Nanobody variants against 5-carboxymethyl-2-hydroxymuconate isomerase

The nanobody covers a mostly helical patch on its target, a 5-carboxymethyl-2-hydroxymuconate isomerase from Burkholderiales. One helix presents small side chains, chiefly alanine and serine, while its neighbour mixes hydrophobic residues with charged ones. All structures and binding outcomes here are computed predictions, and none comes from an experiment.

Target sequence: MPHFILHHSANLNELHVGRCLTAVNAALAASGHFEEIDIKSRAFQAEQFLVGVEARGRAFVAGTLSVLTGRSDDTRREMGAIALKALVSAIAPTSELHIQVSVEVVEIQRETYAKAVIAG

Starting nanobody sequence: EVQLVESGGGVVQPGGSLRLSCAASGFTIRKHIMSWVRQAPGKGPEWVSWIFGRSGLTWYADSVKGRFTISRDNSKNTLYLQMNSLRPEDTALYYCAREVMQNVGYIDKSSQGTLVTVSS

Predicted starting complex, target first:
Amino acid sequence: MPHFILHHSANLNELHVGRCLTAVNAALAASGHFEEIDIKSRAFQAEQFLVGVEARGRAFVAGTLSVLTGRSDDTRREMGAIALKALVSAIAPTSELHIQVSVEVVEIQRETYAKAVIAG
Amino acid sequence: EVQLVESGGGVVQPGGSLRLSCAASGFTIRKHIMSWVRQAPGKGPEWVSWIFGRSGLTWYADSVKGRFTISRDNSKNTLYLQMNSLRPEDTALYYCAREVMQNVGYIDKSSQGTLVTVSS
């Protein structure tokens, strides 16, 4: 733990998803809040999407950072801000789209979380 | 009651160094994202560097990376920017800012600014 899930609208043709995930993982690792190897990230493209009621010129990039319970509100607020700053830094500016970027931090119950390592 | 007071600006020759300071009162910088922002004449604002108060994680604009160092002293509630190897294009009004963690990039308080002039 943690897990980072990125959802984005399909109209971001120049979005470099690999750079986004790399930037977020690197920032989270450098923050000291996590062991580097535990940070697992993935991305999904929303083929069908809408932002408000307008069909054109709008996009989103939405991150969800899942962390175990037991961290303070201040720490979780900082984790979200770290991930968001990293994510924004990896997205090239454009005059053609209004892109909304967000990160939500959610908690996973520590008492019910199970993990194993399969070494190879 | 929230105040940011900067100091350390002035005129310096190319290749020289300056250290900017920003004393905060009315809030604890440890709980915030603190930034240095510069604005050259006739240009828009440019974020130079950020620091996260709890983790100490930092970011730098490519134009200053390797030359500028942001730091803070949480016990003195003070933010710093060490500027080395200064170039004429670094000439700008420099100010420190507090960003809202729930809306990164949004400045809710800034200092008035100190002029840095790099000329021979």

Residues are numbered sequentially along each chain, without an antibody numbering scheme. In the starting design, binder F52 lies against target E78, A81, I82 and K85, and binder L57 against target A27, A30 and I82. Binder R54 and S55 hydrogen bond to target E78, while binder I33, W50, E99 and V104 surround target K85. Each trial edits the incumbent, meaning the best binder so far, and is judged against it.

With F52Y in place, predicted binding rises. The phenylalanine lay along a single helix, whereas the tyrosine spans both, touching target A30, S31 and I82 and hydrogen bonding to target E78. The added hydroxyl plausibly suits a spot where nonpolar surface borders a carboxylate. The binder also resettles, so that its W50 gains a hydrogen bond to target S89 and its R54 loses a backbone hydrogen bond with target E78. F52Y is carried forward.

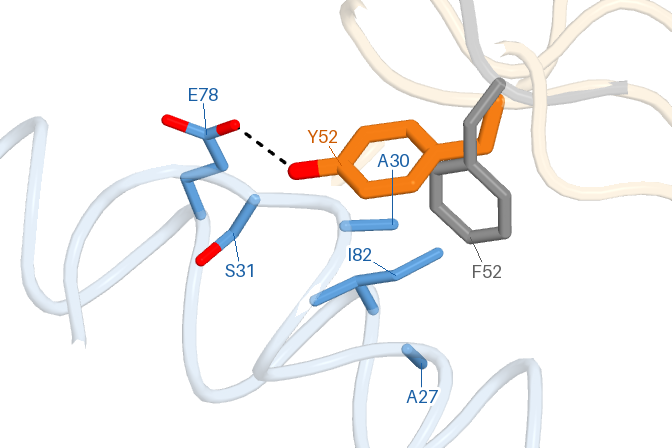
F52Y with the old binder laid onto the new pose, showing the old side chain in gray, the new one in orange, and target A27, A30, S31, E78 and I82 in blue. These views use one predicted model apiece and draw its polar contacts as dashes; a bond that most other predictions lack is treated as absent in the text.

The V104M variant is predicted to bind the target far worse. The valine rests against target A81, L84 and K85, and with methionine the binder cannot be placed reliably. Both side chains are hydrophobic, so the likely difficulty is shape, with a long flexible chain replacing a compact branched one. The incumbent keeps V104.

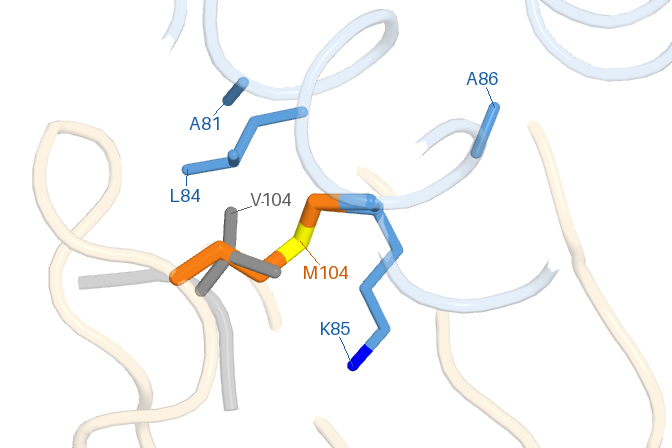
V104M beside target A81, L84, K85 and A86.

Modelled binding after S55R and L57V is much stronger. The serine only grazed target A30, while the arginine lies along target S31 and the loop residue G32. The valine gives up the leucine's contact with target A26, keeps A27 and A30, and adds S31 and I82. As the binder adjusts its position, its R54 gains a hydrogen bond to target T75 and a backbone hydrogen bond with target E78. This trial cannot divide the credit between the edits, and both enter the incumbent.

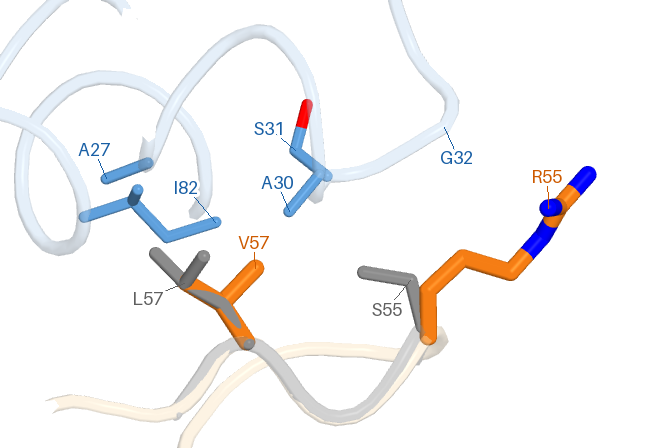
S55R and L57V near target A27, A30, S31, G32 and I82, with the old binder laid onto the new pose.

With W50P and R54K in place, predicted binding falls sharply. No dependable complex emerges. In the incumbent, W50 touches target K85 and A86 and hydrogen bonds to S89, while R54 hydrogen bonds to target T75 and forms a salt bridge with E78. Proline may distort the binder's strand, and lysine keeps the charge but lacks arginine's broad hydrogen-bonding group. Either could be responsible, and neither is kept.

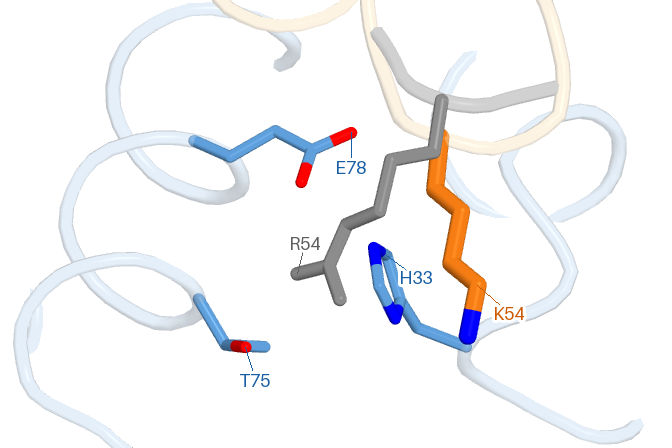
R54K beside target H33, T75 and E78.

The W50D and V104E variant is expected to bind the target far worse. The tryptophan's contacts around target K85 and the valine's with target L84 and K85 give way to an uncertain placement. Acids might seem good partners for that lysine, but binder E99 already pairs with it, and further carboxylates may be costly to shield from water. The individual effects are unresolved, and the incumbent stands.

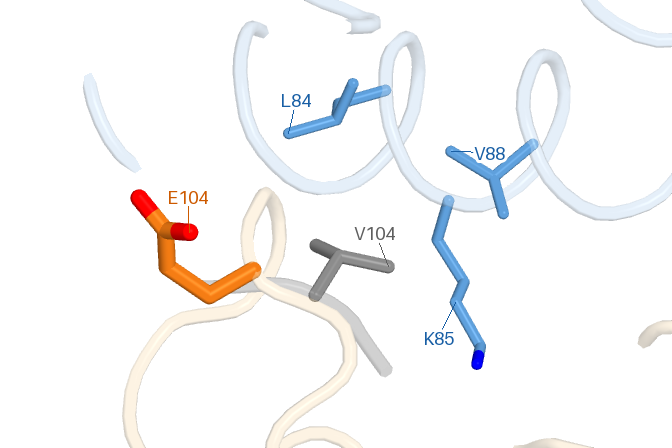
V104E near target L84, K85 and V88, with the variant laid onto the earlier design's pose.

Computed binding after W50S is about the same. The serine trades the tryptophan's contacts with target K85, A86 and S89 for a hydrogen bond to K85. Meanwhile binder W59 leaves target S89 and meets target A27, I82 and K85, which may compensate for the missing ring. With no clear gain, the incumbent retains W50.

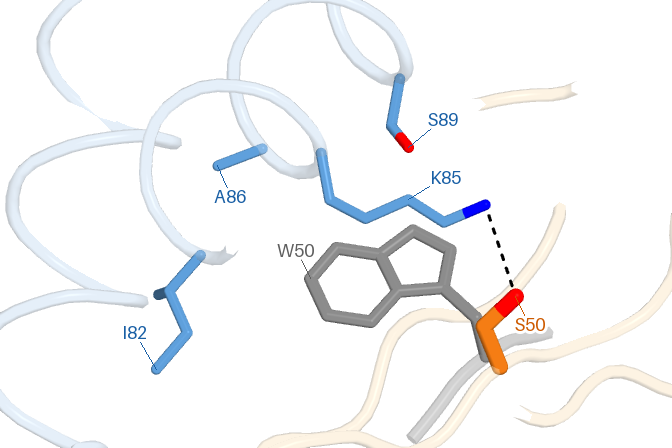
W50S beside target I82, K85, A86 and S89.

With V100S in place, predicted binding rises. Neither the valine nor the serine makes lasting contact with the target, so the contacts do not explain the result. An indirect effect on the binder loop that carries E99 and V104 is possible. V100S joins F52Y, S55R and L57V in the incumbent.

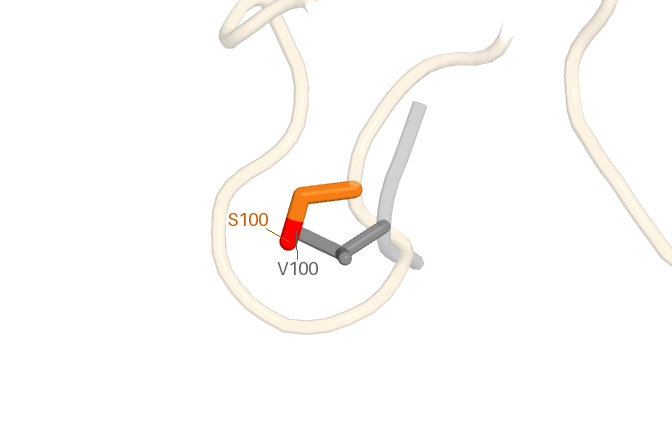
V100S, with no target residue near enough to be drawn.

The Y52G variant is predicted to bind the target worse. The tyrosine covers target E78, A81 and I82, whereas the glycine only brushes I82. Binder I33 and M101 pick up contact with target A81, but that apparently does not replace an aromatic ring, and glycine may also loosen the loop. Y52 stays.

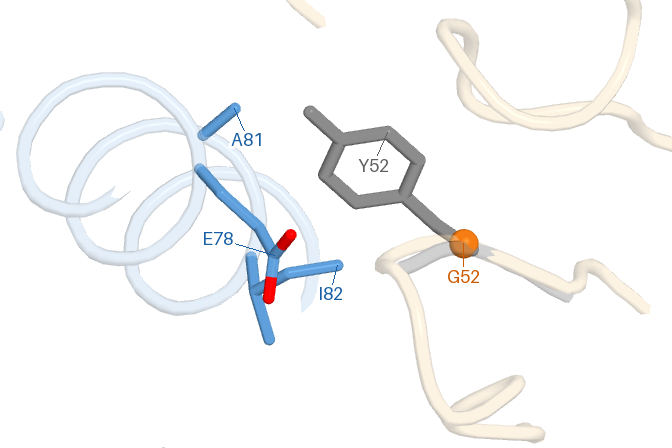
Y52G beside target E78, A81 and I82.

Modelled binding after V57A is weaker. The valine in this incumbent sits against target A27, A30 and S31. Alanine keeps target A30 and touches I82 but loses A27 and S31. Because these target side chains are small, the binder probably has to supply some bulk to meet them, and a methyl group offers too little. The edit is dropped.

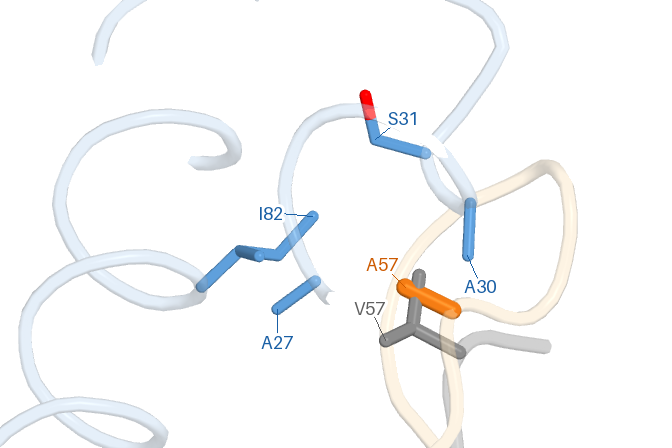
V57A beside target A27, A30, S31 and I82.

With V57L in place, computed binding falls steeply. Leucine reaches target A27 and I82 but loses A30 and S31. Elsewhere, binder W50 parts from target A86, and binder R54 loses its packing against target E78. The longer side chain seems to disturb the fit across the interface. Since this reverses L57V alone, it suggests that valine contributed substantially to the earlier paired gain. V57 is retained.

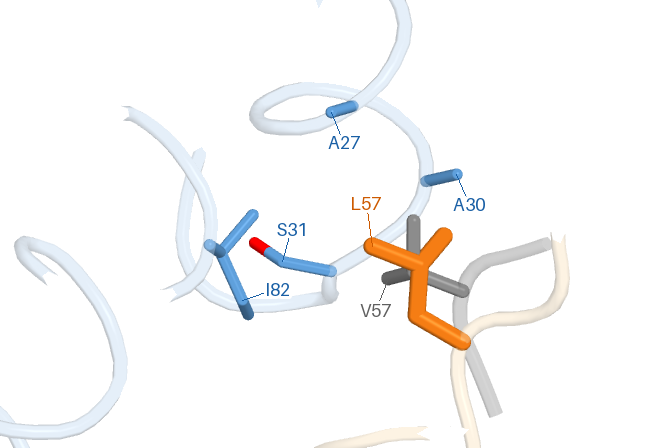
V57L beside target A27, A30, S31 and I82.

The V104Q variant is expected to bind the target worse. Glutamine preserves the valine's contacts with target L84 and K85 and adds hydrogen bonds to the target backbone at A81 and K85. Those bonds may not repay the cost of ordering a longer side chain and stripping water from its amide. Together with V104M, this points to a preference for a compact residue, and valine remains.

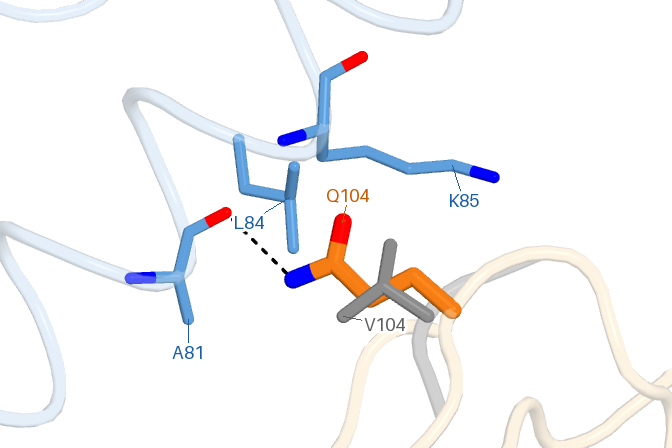
V104Q beside target A81, L84 and K85.

Predicted binding after R54E and V57Y is much weaker. The glutamate abandons the arginine's bonds to target T75 and E78, making only a backbone-to-backbone hydrogen bond with target A30. The tyrosine lies over target A26, A27 and A30, and the binder moves, taking its R55 away from target S31 and G32. Repulsion from target E78 and excess bulk at binder position 57 are both plausible causes. Neither edit is kept.

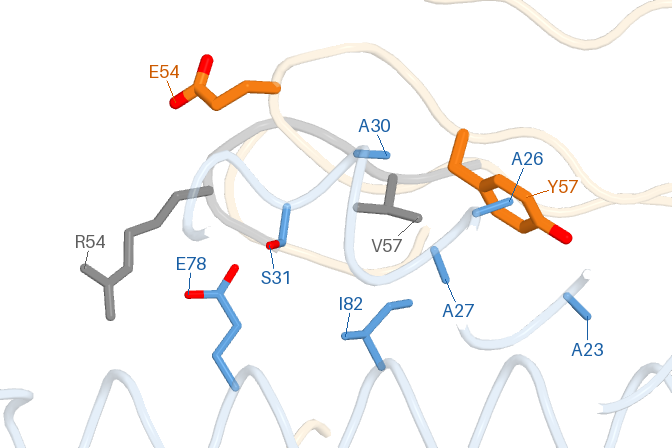
R54E and V57Y among target A23, A26, A27, A30, S31, E78 and I82.

With R55K in place, modelled binding stays roughly level. Lysine lies against target S31 and G32 just as arginine does. A long, flexible, positively charged side chain appears sufficient at the end of this helix, with no particular need for arginine's guanidinium group. The incumbent keeps R55.

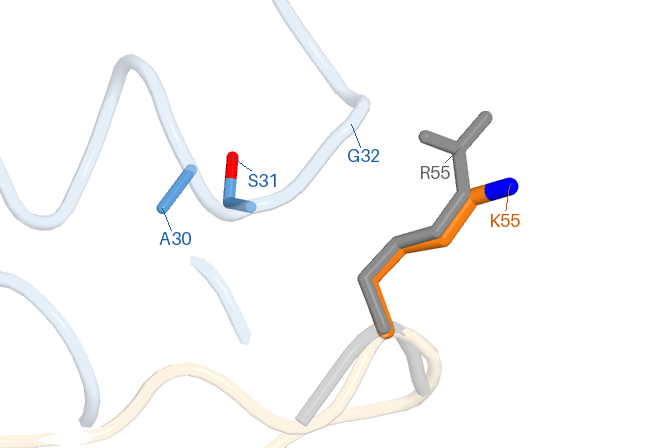
R55K beside target A30, S31 and G32.

The W59S variant is predicted to bind the target worse. The tryptophan leans on target S89, while the serine has no persistent partner on the target. The large ring probably provides reach at the edge of the interface, and it may also support neighbouring binder side chains. W59 stays.

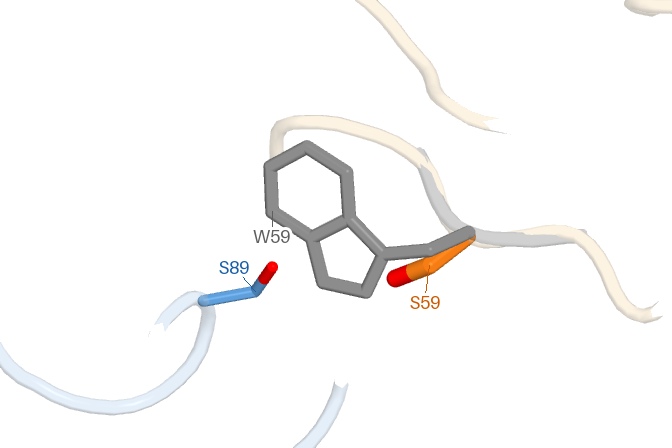
W59S beside target S89.

Computed binding after R55Y is weaker. Where arginine touched target S31 and G32, tyrosine contacts target S31, H33, E78 and I82 and hydrogen bonds to H33 and E78. Binder Y52 also gains a hydrogen bond to target E78. However, binder R54 loses its hydrogen bond to target T75 and its backbone hydrogen bond with E78, so the new interactions may displace more valuable ones. The edit is not carried forward.

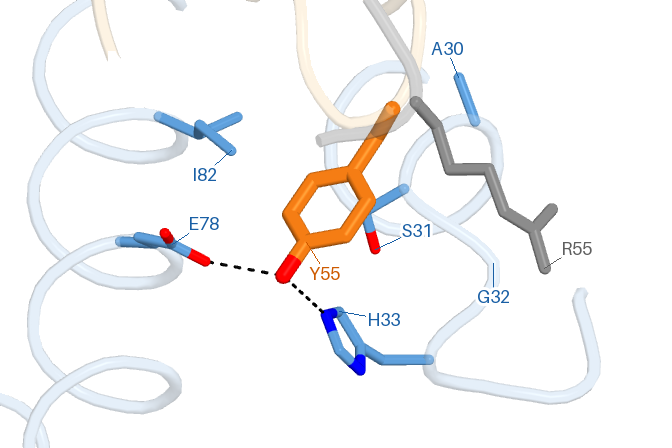
R55Y among target A30, S31, G32, H33, E78 and I82.

With I33W in place, predicted binding falls a long way. The isoleucine sits against target K85, and the tryptophan variant has no trustworthy bound arrangement. Several binder residues already crowd around that lysine, so there is probably too little room for an indole ring. The incumbent keeps I33.

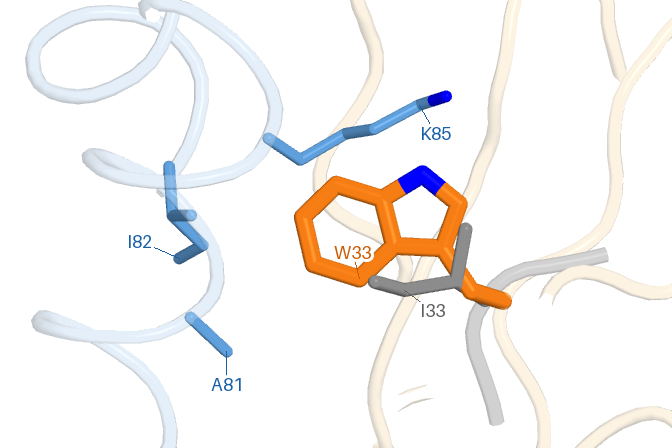
I33W beside target A81, I82 and K85.

The G105E variant is expected to bind the target worse. Glycine has only a glancing contact with target K85, and glutamate instead lies against target V88. That places a charge beside a hydrophobic side chain without forming a salt bridge, and it may also remove backbone freedom that the loop needs. G105 remains.

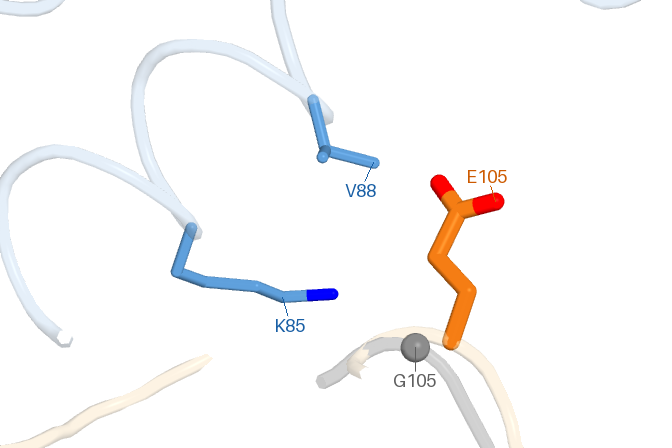
G105E beside target K85 and V88.

Modelled binding after R54Y is far weaker. The arginine's hydrogen bond to target T75 and salt bridge with E78 disappear. Tyrosine settles instead on target A30, S31 and G32, with a backbone-to-backbone hydrogen bond to A30, and in the altered pose binder R55 loses its contacts there. This single edit supports the inference that R54 helps hold the binder in register on the helices. The incumbent stands.

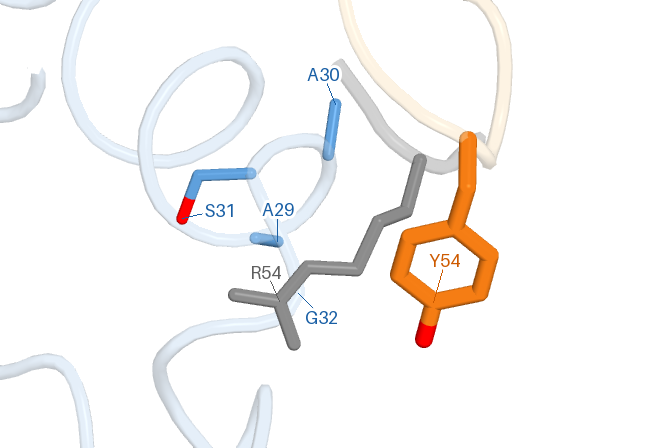
R54Y near target A29, A30, S31 and G32, with the old binder laid onto the new pose.

With G53R and R54L in place, predicted binding falls heavily. The glycine skimmed target E78 and the arginine bonded to target T75 and E78, but the variant yields no credible complex. An arginine one position earlier does not rescue the pairing here. The loss of R54, crowding where glycine stood, or both could account for this, and neither edit is kept.

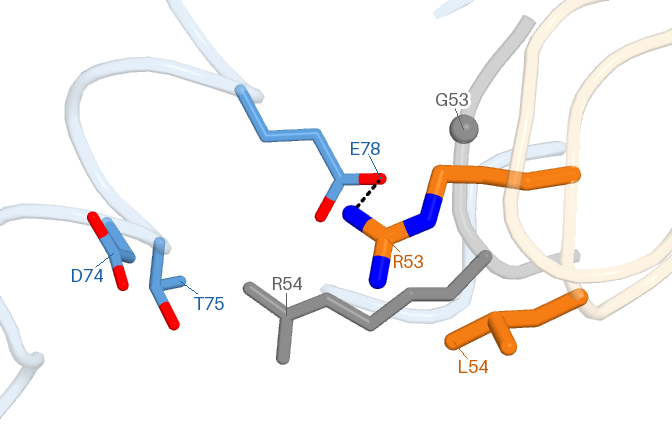
G53R and R54L beside target D74, T75 and E78.

The best design overall carries F52Y, S55R, L57V and V100S. It is predicted to bind far better than the starting nanobody, and its interface is modelled with confidence.

Final nanobody sequence: EVQLVESGGGVVQPGGSLRLSCAASGFTIRKHIMSWVRQAPGKGPEWVSWIYGRRGVTWYADSVKGRFTISRDNSKNTLYLQMNSLRPEDTALYYCARESMQNVGYIDKSSQGTLVTVSS

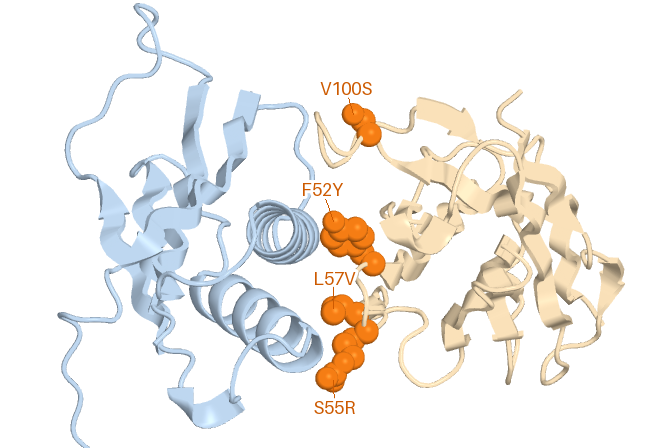
The whole final complex, with the target in pale blue, the binder in pale orange and the side chains that differ from the start as orange spheres.

The predictions favor a binder that fits closely across both helices and pairs with the charges around them. On the binder, that means arginine at 54 to engage target T75 and E78, tyrosine at 52 to cover target E78, A81 and I82, and valine at 57 against target A27, A30 and S31. Size matters at 57, where alanine appears too small and leucine too large. Around target K85, the favored arrangement has compact hydrophobic residues at binder positions 33 and 104. The final model also has salt bridges from binder E99 to target K85 and from binder D62 to target R19, although no trial tests them.

There is more latitude at binder position 55, where arginine and lysine perform alike, and at 50, where serine can stand in for tryptophan. The predictions also favor tryptophan at 59, glycine at 105 and serine at 100, the last for reasons the contacts do not reveal. They argue against replacing R54, enlarging I33, lengthening V104, putting tyrosine at 55 or adding an acid at 105. Extra hydrogen bonds alone are a poor guide on this surface, since both V104Q and R55Y form new ones and still lower predicted binding.